# A nanobody on the strands and loops of a phage DUF4397 protein

The surface covered by this nanobody was a patch of strands and adjoining loops on a DUF4397 domain-containing protein from an uncultured Caudovirales phage. It mixed aliphatic and aromatic side chains with serines and threonines. All structures and outcomes here were computed, and none was tested at the bench.

Target, possibly one domain of the protein: MNIIKPSANVISLTTQNTVYNSVLVYVAATTAAQVNVFSNASTQYASFVVPANQYIFVQKNPTDLISANVAVLATPAAYRG

Starting nanobody: QVQLVESGGGLVQAGGSLRLSCAASGNIDSSYLMGWYRQTPGSQRELVATIYIEPDGSAGNTNYVDSVKGRFTISGDNAKNTVYLQMSSLKPEDTAVYYCNLFTIDLERLRPYNYWGQGTQVTVSS

Modelled complex:
Amino acid sequence: MNIIKPSANVISLTTQNTVYNSVLVYVAATTAAQVNVFSNASTQYASFVVPANQYIFVQKNPTDLISANVAVLATPAAYRG
Amino acid sequence: QVQLVESGGGLVQAGGSLRLSCAASGNIDSSYLMGWYRQTPGSQRELVATIYIEPDGSAGNTNYVDSVKGRFTISGDNAKNTVYLQMSSLKPEDTAVYYCNLFTIDLERLRPYNYWGQGTQVTVSS
């Protein structure tokens, strides 16, 4: 059984944010949200939809940025803290 | 279990102001988002504003949909687990049912919890 645990405080996410330079980010949404992922050069390379009342995990390079079109909750995640 | 109680809706003339209140009851031991959404018949519920609440009850970041920026202000009262939406310069297109929302995560189970109020009608006459 894989155990994934948050490794830092939850933040509210809308504008571009590295989420504590994490490689794995838990993202949860109240209503359907579009979550976008950017390289350091502000080049978007991924887009995900988080369904209402659901979550996803986003894997990224540490300095990549995540944004959302509506406020979502995000936290870094890791196997075993 | 969390319960949300909304108040402050009503009828107002265009250009007027209203203040919505949403009181949360129950135990909330983690950070959460509270916010206001609105809905007209035949449409999906639309985000209006959100406010992030720290575990100690202090207010964090706020966010607004573009159509209300500069006119609406969301704020929190950490002593009362209450969130307010101050609505100013109201327009007829602001007419809708306004719903309070509280969204949090159970970090031990990685499970989101989403709580909604029953809604309060706001009607802006021209």

Numbering runs sequentially along each chain, without an antibody scheme. At the start, the binder's CDR2 lay against target V10 to T14, its CDR1 against A71 to L73, and its CDR3 across Y26 to T30 and Q54 to F57. Each candidate was built from the best design so far, the reference, and compared with it.

## CDR3 on the central strands

T104->M + L110->Y was predicted to impair binding. Binder T104 had only grazed target L73, but L110 had packed against target P6, Y26 and F57 and made a backbone hydrogen bond to Y26. The candidate had no reliable pose. Tyrosine may have been too bulky there, though the methionine could also have contributed. The starting design remained the reference.

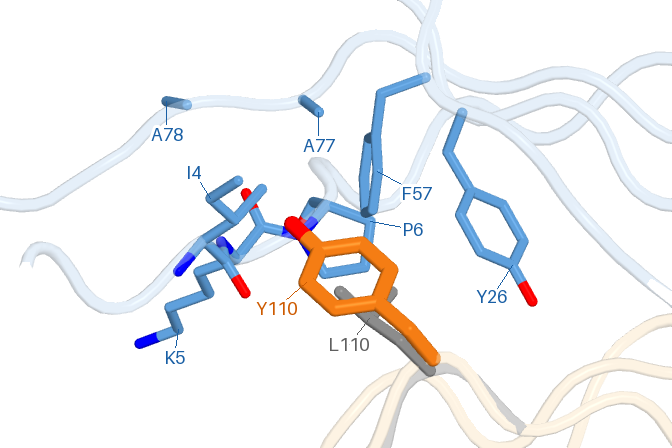
L110->Y near target P6, Y26 and F57, with the old side chain gray, the new one orange and target residues blue. Each close-up shows one of several predicted models, with close polar atoms joined by dashes; the text follows the consensus of the predictions, so the two can differ.

Predicted binding improved with Y32->H + F103->L + R111->N, which became the reference. Binder F103 had covered target A28, A29, T30 and L73, and the smaller leucine kept A29 and L73. Binder H32 and N111 touched the target only lightly. Target T30 gained packing from binder Y37 and a hydrogen bond from N101, while N114 exchanged its bond to the T30 backbone for another to that residue. Binder N63 lost its bond to target T14. Removing the ring may have let polar partners settle around T30, but no change was isolated.

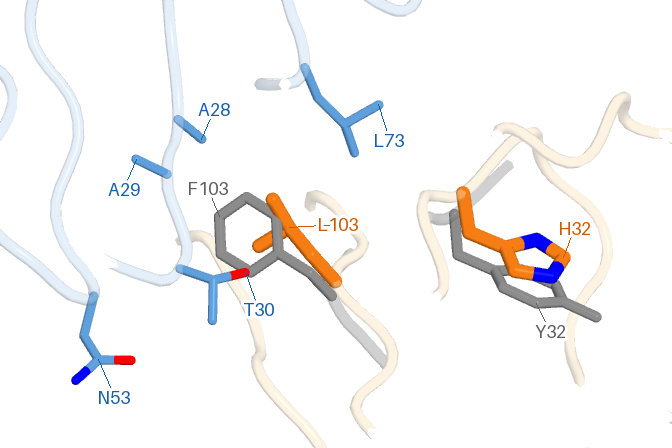
F103->L and Y32->H, with target A28, A29, T30 and L73.

## CDR2 and the V10 to S12 stretch of the target

Y52->W + I105->V + L110->N was predicted to impair binding severely and was dropped. Binder Y52 had hydrogen-bonded to the backbone of target V10 and packed on I11, S12 and L73, while I105 and L110 both leaned on target Y26. No convincing complex emerged. Enlarging one hydrophobic contact while trimming a second and making a third polar may have disturbed too much at once.

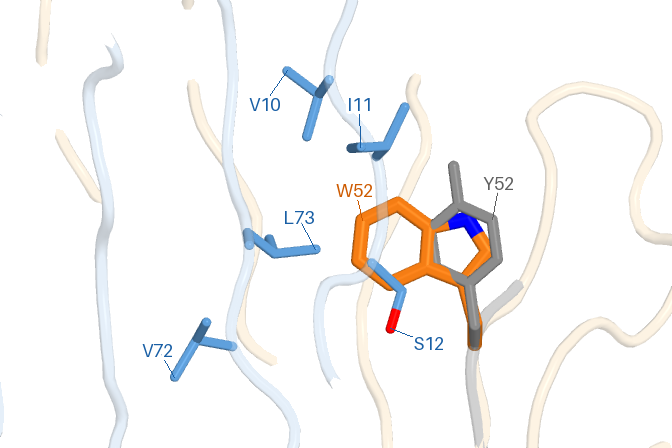
Y52->W laid onto the earlier pose, beside target V10, I11, S12 and L73.

For Y52->I + E54->L + E108->D, the prediction was a large improvement in binding, and this became the reference. Binder I52 gave up the tyrosine's hydrogen bond and its reach to target L73, packing instead along V10, I11 and S12. Its neighbours shifted too: binder S31 met target V10, L47 met A71, and L33 traded A71 and V72 for S12. Binder L103 lost target A29.

Positions 54 and 108 had no steady target contact before or after. That made isoleucine the likeliest contributor, perhaps because a compact side chain let the loop seat better, although indirect effects of the other two remained possible.

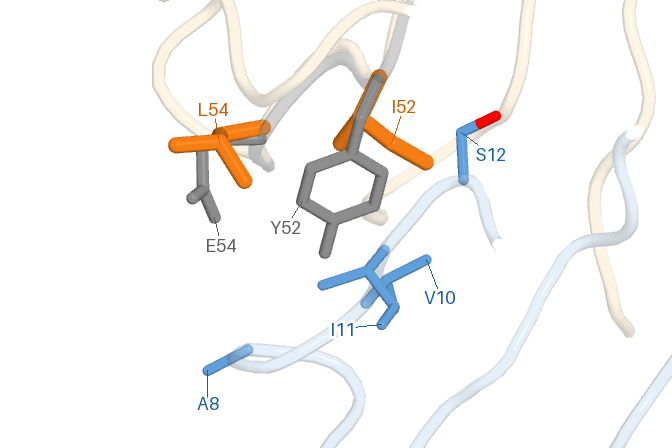
Y52->I and E54->L, with the old binder laid onto the new pose beside target A8, V10, I11 and S12.

I52->V + L103->K + N114->S sharply impaired predicted binding and was not kept. Valine shortened the side chain lying along target V10 to S12, and serine replaced an asparagine bonded to target T30 and N53. Lysine brought a charge to where leucine had been resting on target A28 and L73. With no dependable pose to inspect, burial of that charge was only a plausible explanation.

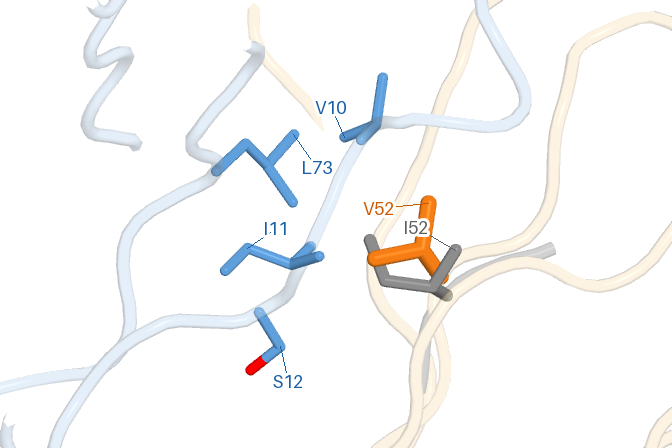
I52->V beside target V10, I11, S12 and L73.

## The contacts around target Y26, T30 and L73

A large loss of binding was predicted for L33->N + L110->W + P112->Y, leaving the reference unchanged. Binder L33 had packed on target S12 and L73, L110 on Y55 and F57, and P112 on A28 and N53 to Y55. The candidate could not be placed with confidence. Two large rings may have crowded CDR3, and losing proline may have loosened it, while asparagine was a poor chemical match for target L73.

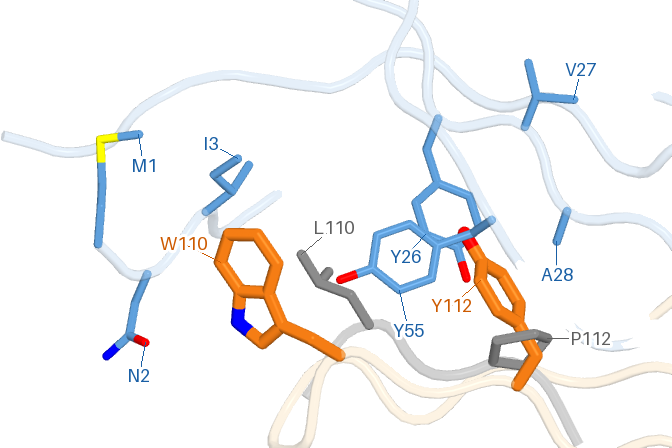
P112->Y and L110->W laid onto the earlier pose, near target I3, Y26, A28 and Y55.

T50->E + N101->R + I105->M was set aside, being predicted to weaken binding greatly. Binder T50 and N101 had made short hydrogen bonds to target S12 and T30, respectively, and I105 had packed on target Y26. Glutamate and arginine can also form hydrogen bonds, but their length and charge may have suited these neutral sites badly. No pose was firm enough to check this.

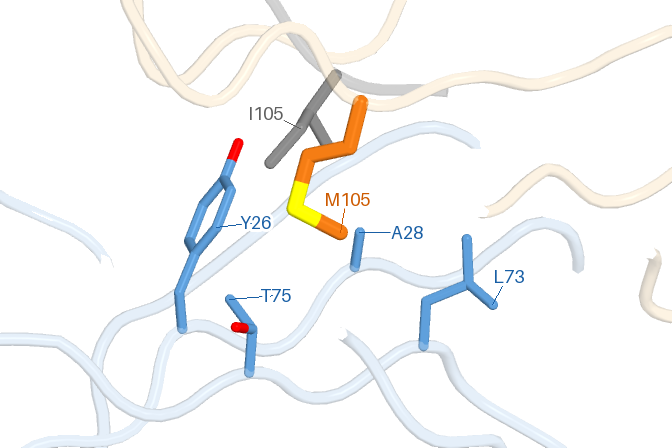
I105->M near target Y26, A28 and L73.

With L103->W + L110->Y + N111->K, predicted binding fell steeply and the reference stood. Both binder leucines, one on target A28 and L73 and the other on Y55 and F57, became aromatics, while N111 had merely brushed target Y26 and Y55. As with the earlier tyrosine at 110, no reliable pose resulted, which hinted at limited room for rings.

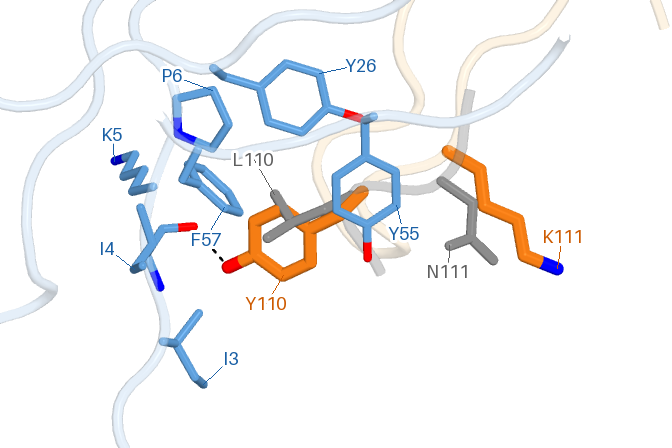
L110->Y and N111->K near target K5, Y26, Y55 and F57.

L33->P + L103->Y + L107->F was predicted to impair binding heavily and was discarded. Binder L33 and L103 had shared target L73, whereas L107 only skimmed target K5. Proline removes a backbone hydrogen-bond donor, and tyrosine adds bulk and a hydroxyl, so the packing on L73 may have suffered from both sides. The resulting arrangement was too uncertain to read.

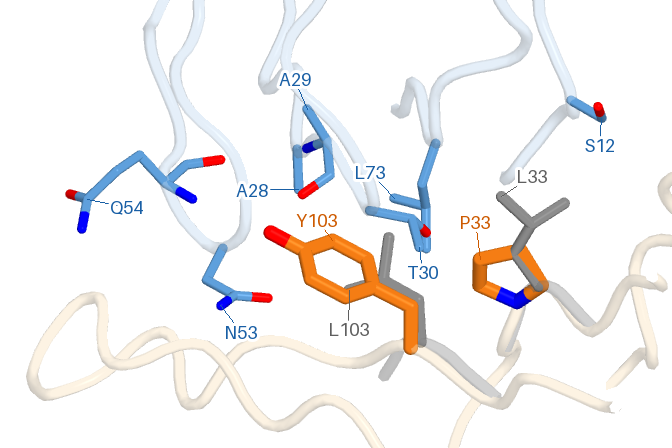
L103->Y and L33->P laid onto the earlier pose, with target S12, A28, T30 and L73.

The pair L103->F + Y113->S also brought a large predicted impairment of binding and was not adopted. Binder Y113 had no steady target contact, so suspicion fell on the ring returning to target A28 and L73. Yet phenylalanine had sat there in the starting complex, whereas this candidate had no trustworthy pose. Perhaps the reseated interface no longer accommodated it, or Y113 supported the loop.

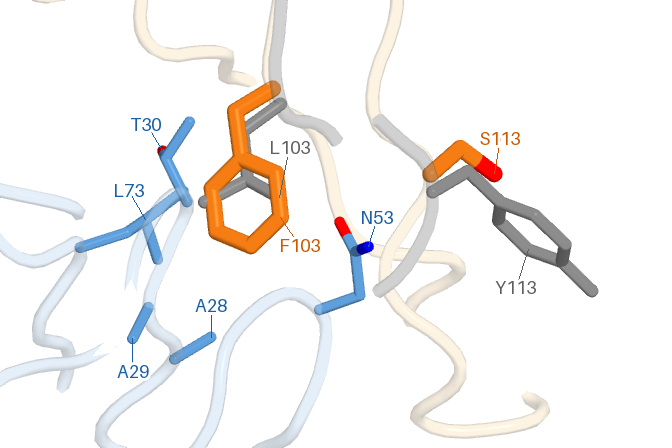
L103->F and Y113->S, with target A28, A29, T30 and L73.

Binding was predicted to be much poorer after N101->K + L110->K, so neither was retained. One lysine replaced the asparagine bonded to target T30, and the other replaced the leucine against target Y55 and F57. No clear pose was found. Neither site offered an acidic contact, so the new charges may have gone uncompensated.

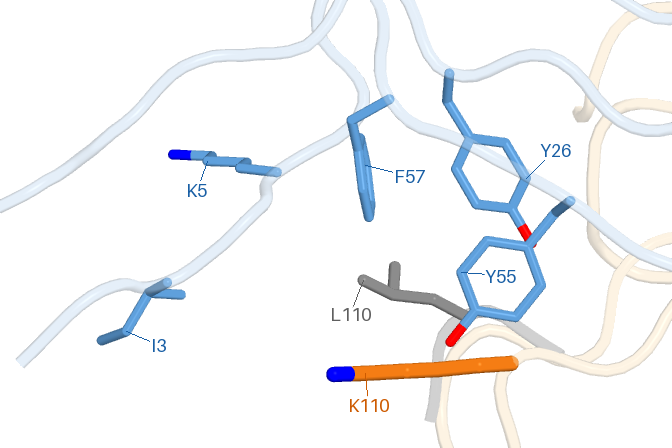
L110->K near target K5, Y26, Y55 and F57.

L54->V + N101->L + L107->G substantially impaired predicted binding and was rejected. Binder L54 had no steady contact and L107 very little, leaving the bond from N101 to target T30 as the obvious casualty, since a leucine side chain cannot make it. Glycine may also have made CDR3 more flexible. Without a settled pose, these effects could not be separated.

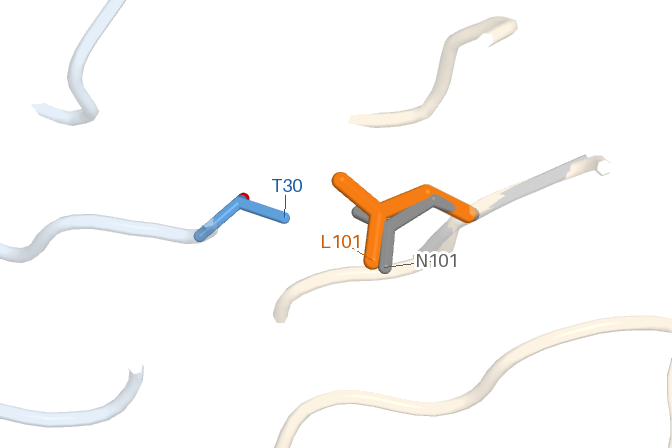
N101->L laid onto the earlier pose, beside target T30.

The reference also stayed after S31->H + I105->L + N114->K, which was predicted to impair binding strongly. Binder S31 had packed on target V10, I105 on Y26, and N114 had bonded to target N53 and the T30 backbone. The complex became uncertain. Histidine and lysine may have overfilled sites held by smaller polar residues, though even leucine's different branching could have mattered.

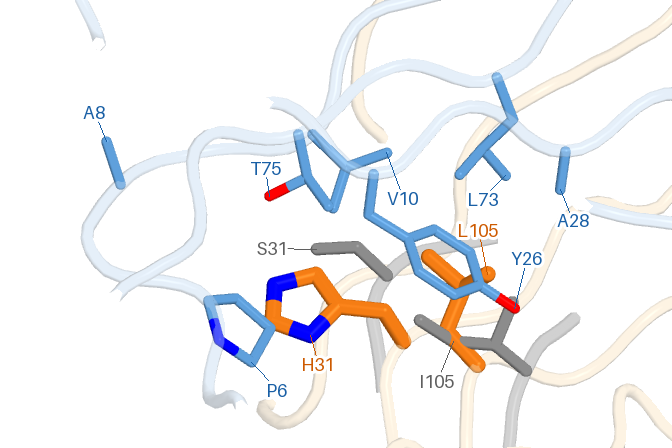
I105->L and S31->H near target V10, Y26, A28 and L73.

## CDR2 and the flanks of the interface

I52->F + I105->V + N114->S was predicted to impair binding, though less drastically, and was not carried forward. Here the pose held. Binder F52 kept target V10 to S12 and reached L73, as tyrosine had. Binder L33 moved from target S12 back to A71, L47 lost A71, and T50 lost its bond to S12, partly reversing the shift seen with isoleucine. V105 still packed on target Y26, while S114 kept a bond to N53 but lost T30.

New contacts from binder L103 to target A29 and from L107 to P6 evidently did not compensate. Since V105 and S114 were compatible with a pose, their partner changes looked more suspect in the earlier candidates containing them.

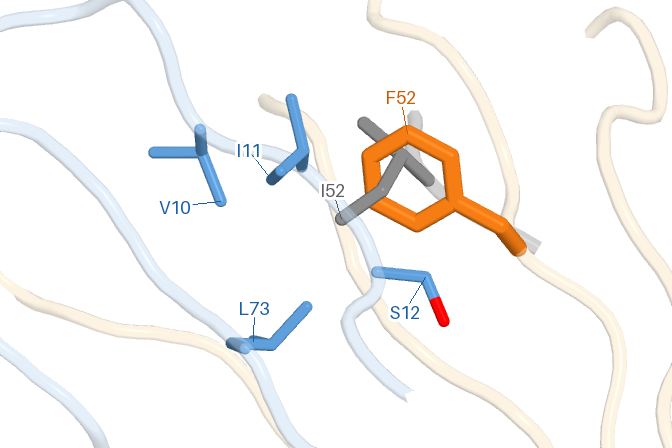
I52->F beside target V10, I11, S12 and L73.

An improvement in binding was predicted for P55->A + Y113->S, which became the reference. Neither binder position had steady target contact before or after, so the contacts did not explain the gain. An effect on loop shape was conceivable. The result also pointed toward F103 as the trouble in the earlier pairing with S113.

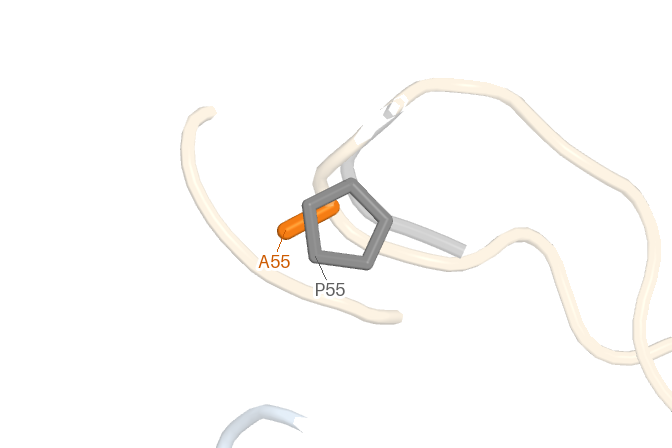
P55->A, with no target residue close enough to be drawn.

## CDR1 and CDR3 around target A28 and L73

L33->F + L103->G + I105->T was predicted to impair binding profoundly, and the reference was kept. Glycine removed the side chain covering target A28, A29 and L73, threonine made the contact with target Y26 more polar, and phenylalanine enlarged the one with S12 and L73. No credible pose remained, suggesting that added bulk at 33 could not replace packing lost from CDR3.

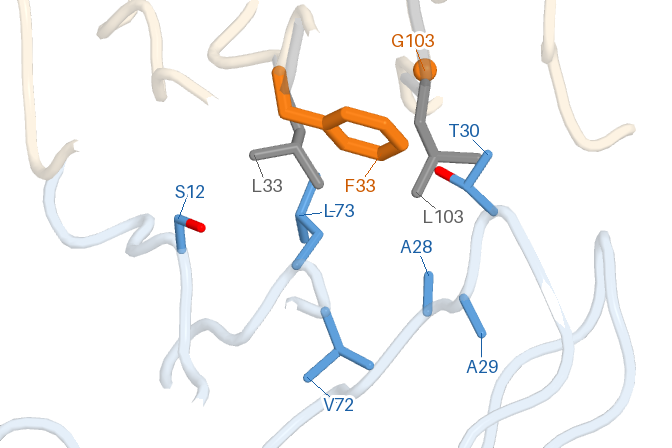
L33->F and L103->G laid onto the earlier pose, with target S12, A28, A29 and L73.

Predicted binding dropped far below the reference with L33->Y + N111->Q + P112->Q. Binder N111 had been marginal, but L33 had sat against target S12 and L73, and P112 against A28 and N53 to Y55. The binder could not be positioned reliably. A ring may have crowded the first site, and flexible glutamine may have lost proline's fit at the second.

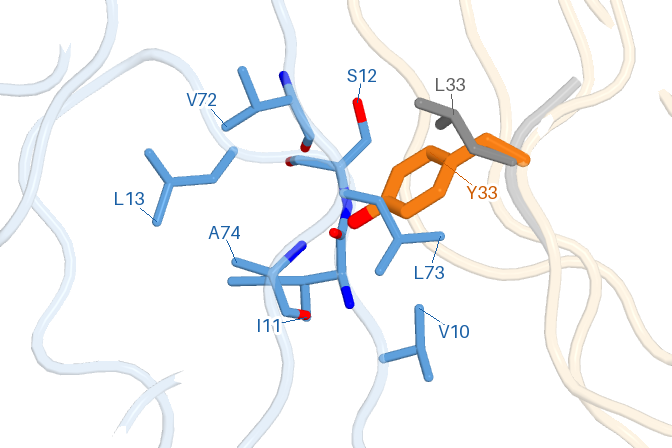
L33->Y laid onto the earlier pose, near target I11, S12, V72 and L73.

## The whole interface

The best design carried Y32->H + Y52->I + E54->L + P55->A + F103->L + E108->D + R111->N + Y113->S. It was predicted to bind far better than the start, with a confidently modelled interface.

Final nanobody: QVQLVESGGGLVQAGGSLRLSCAASGNIDSSHLMGWYRQTPGSQRELVATIIILADGSAGNTNYVDSVKGRFTISGDNAKNTVYLQMSSLKPEDTAVYYCNLLTIDLDRLNPSNYWGQGTQVTVSS

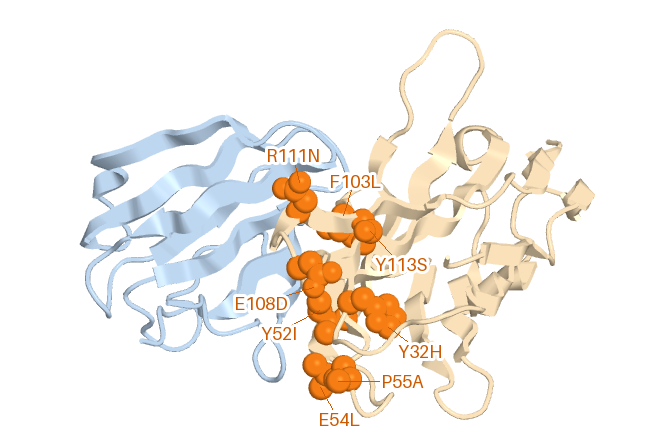
The final complex, with the target pale blue, the binder pale orange and side chains that differ from the start as orange spheres.

The predictions favored compact hydrophobic side chains on this target: binder I52 along target V10 to S12, L33 and L103 on L73, I105 on Y26, L110 against Y55 and F57, and P112 against A28 and N53 to Y55. Around these, they favored short, neutral hydrogen-bonding residues, with binder T50, N61 and N63 at target S12, N101 at T30, and N114 between T30 and N53. Binder Y37, L47 and W116 added framework packing but were never varied.

Because changes always came in groups, the preferences at individual positions remained inferences. Taken together, the predictions argued against aromatic bulk at binder 33, 52, 103 and 110, long charged side chains at 50, 101, 103, 110 and 114, and replacing the proline at 112.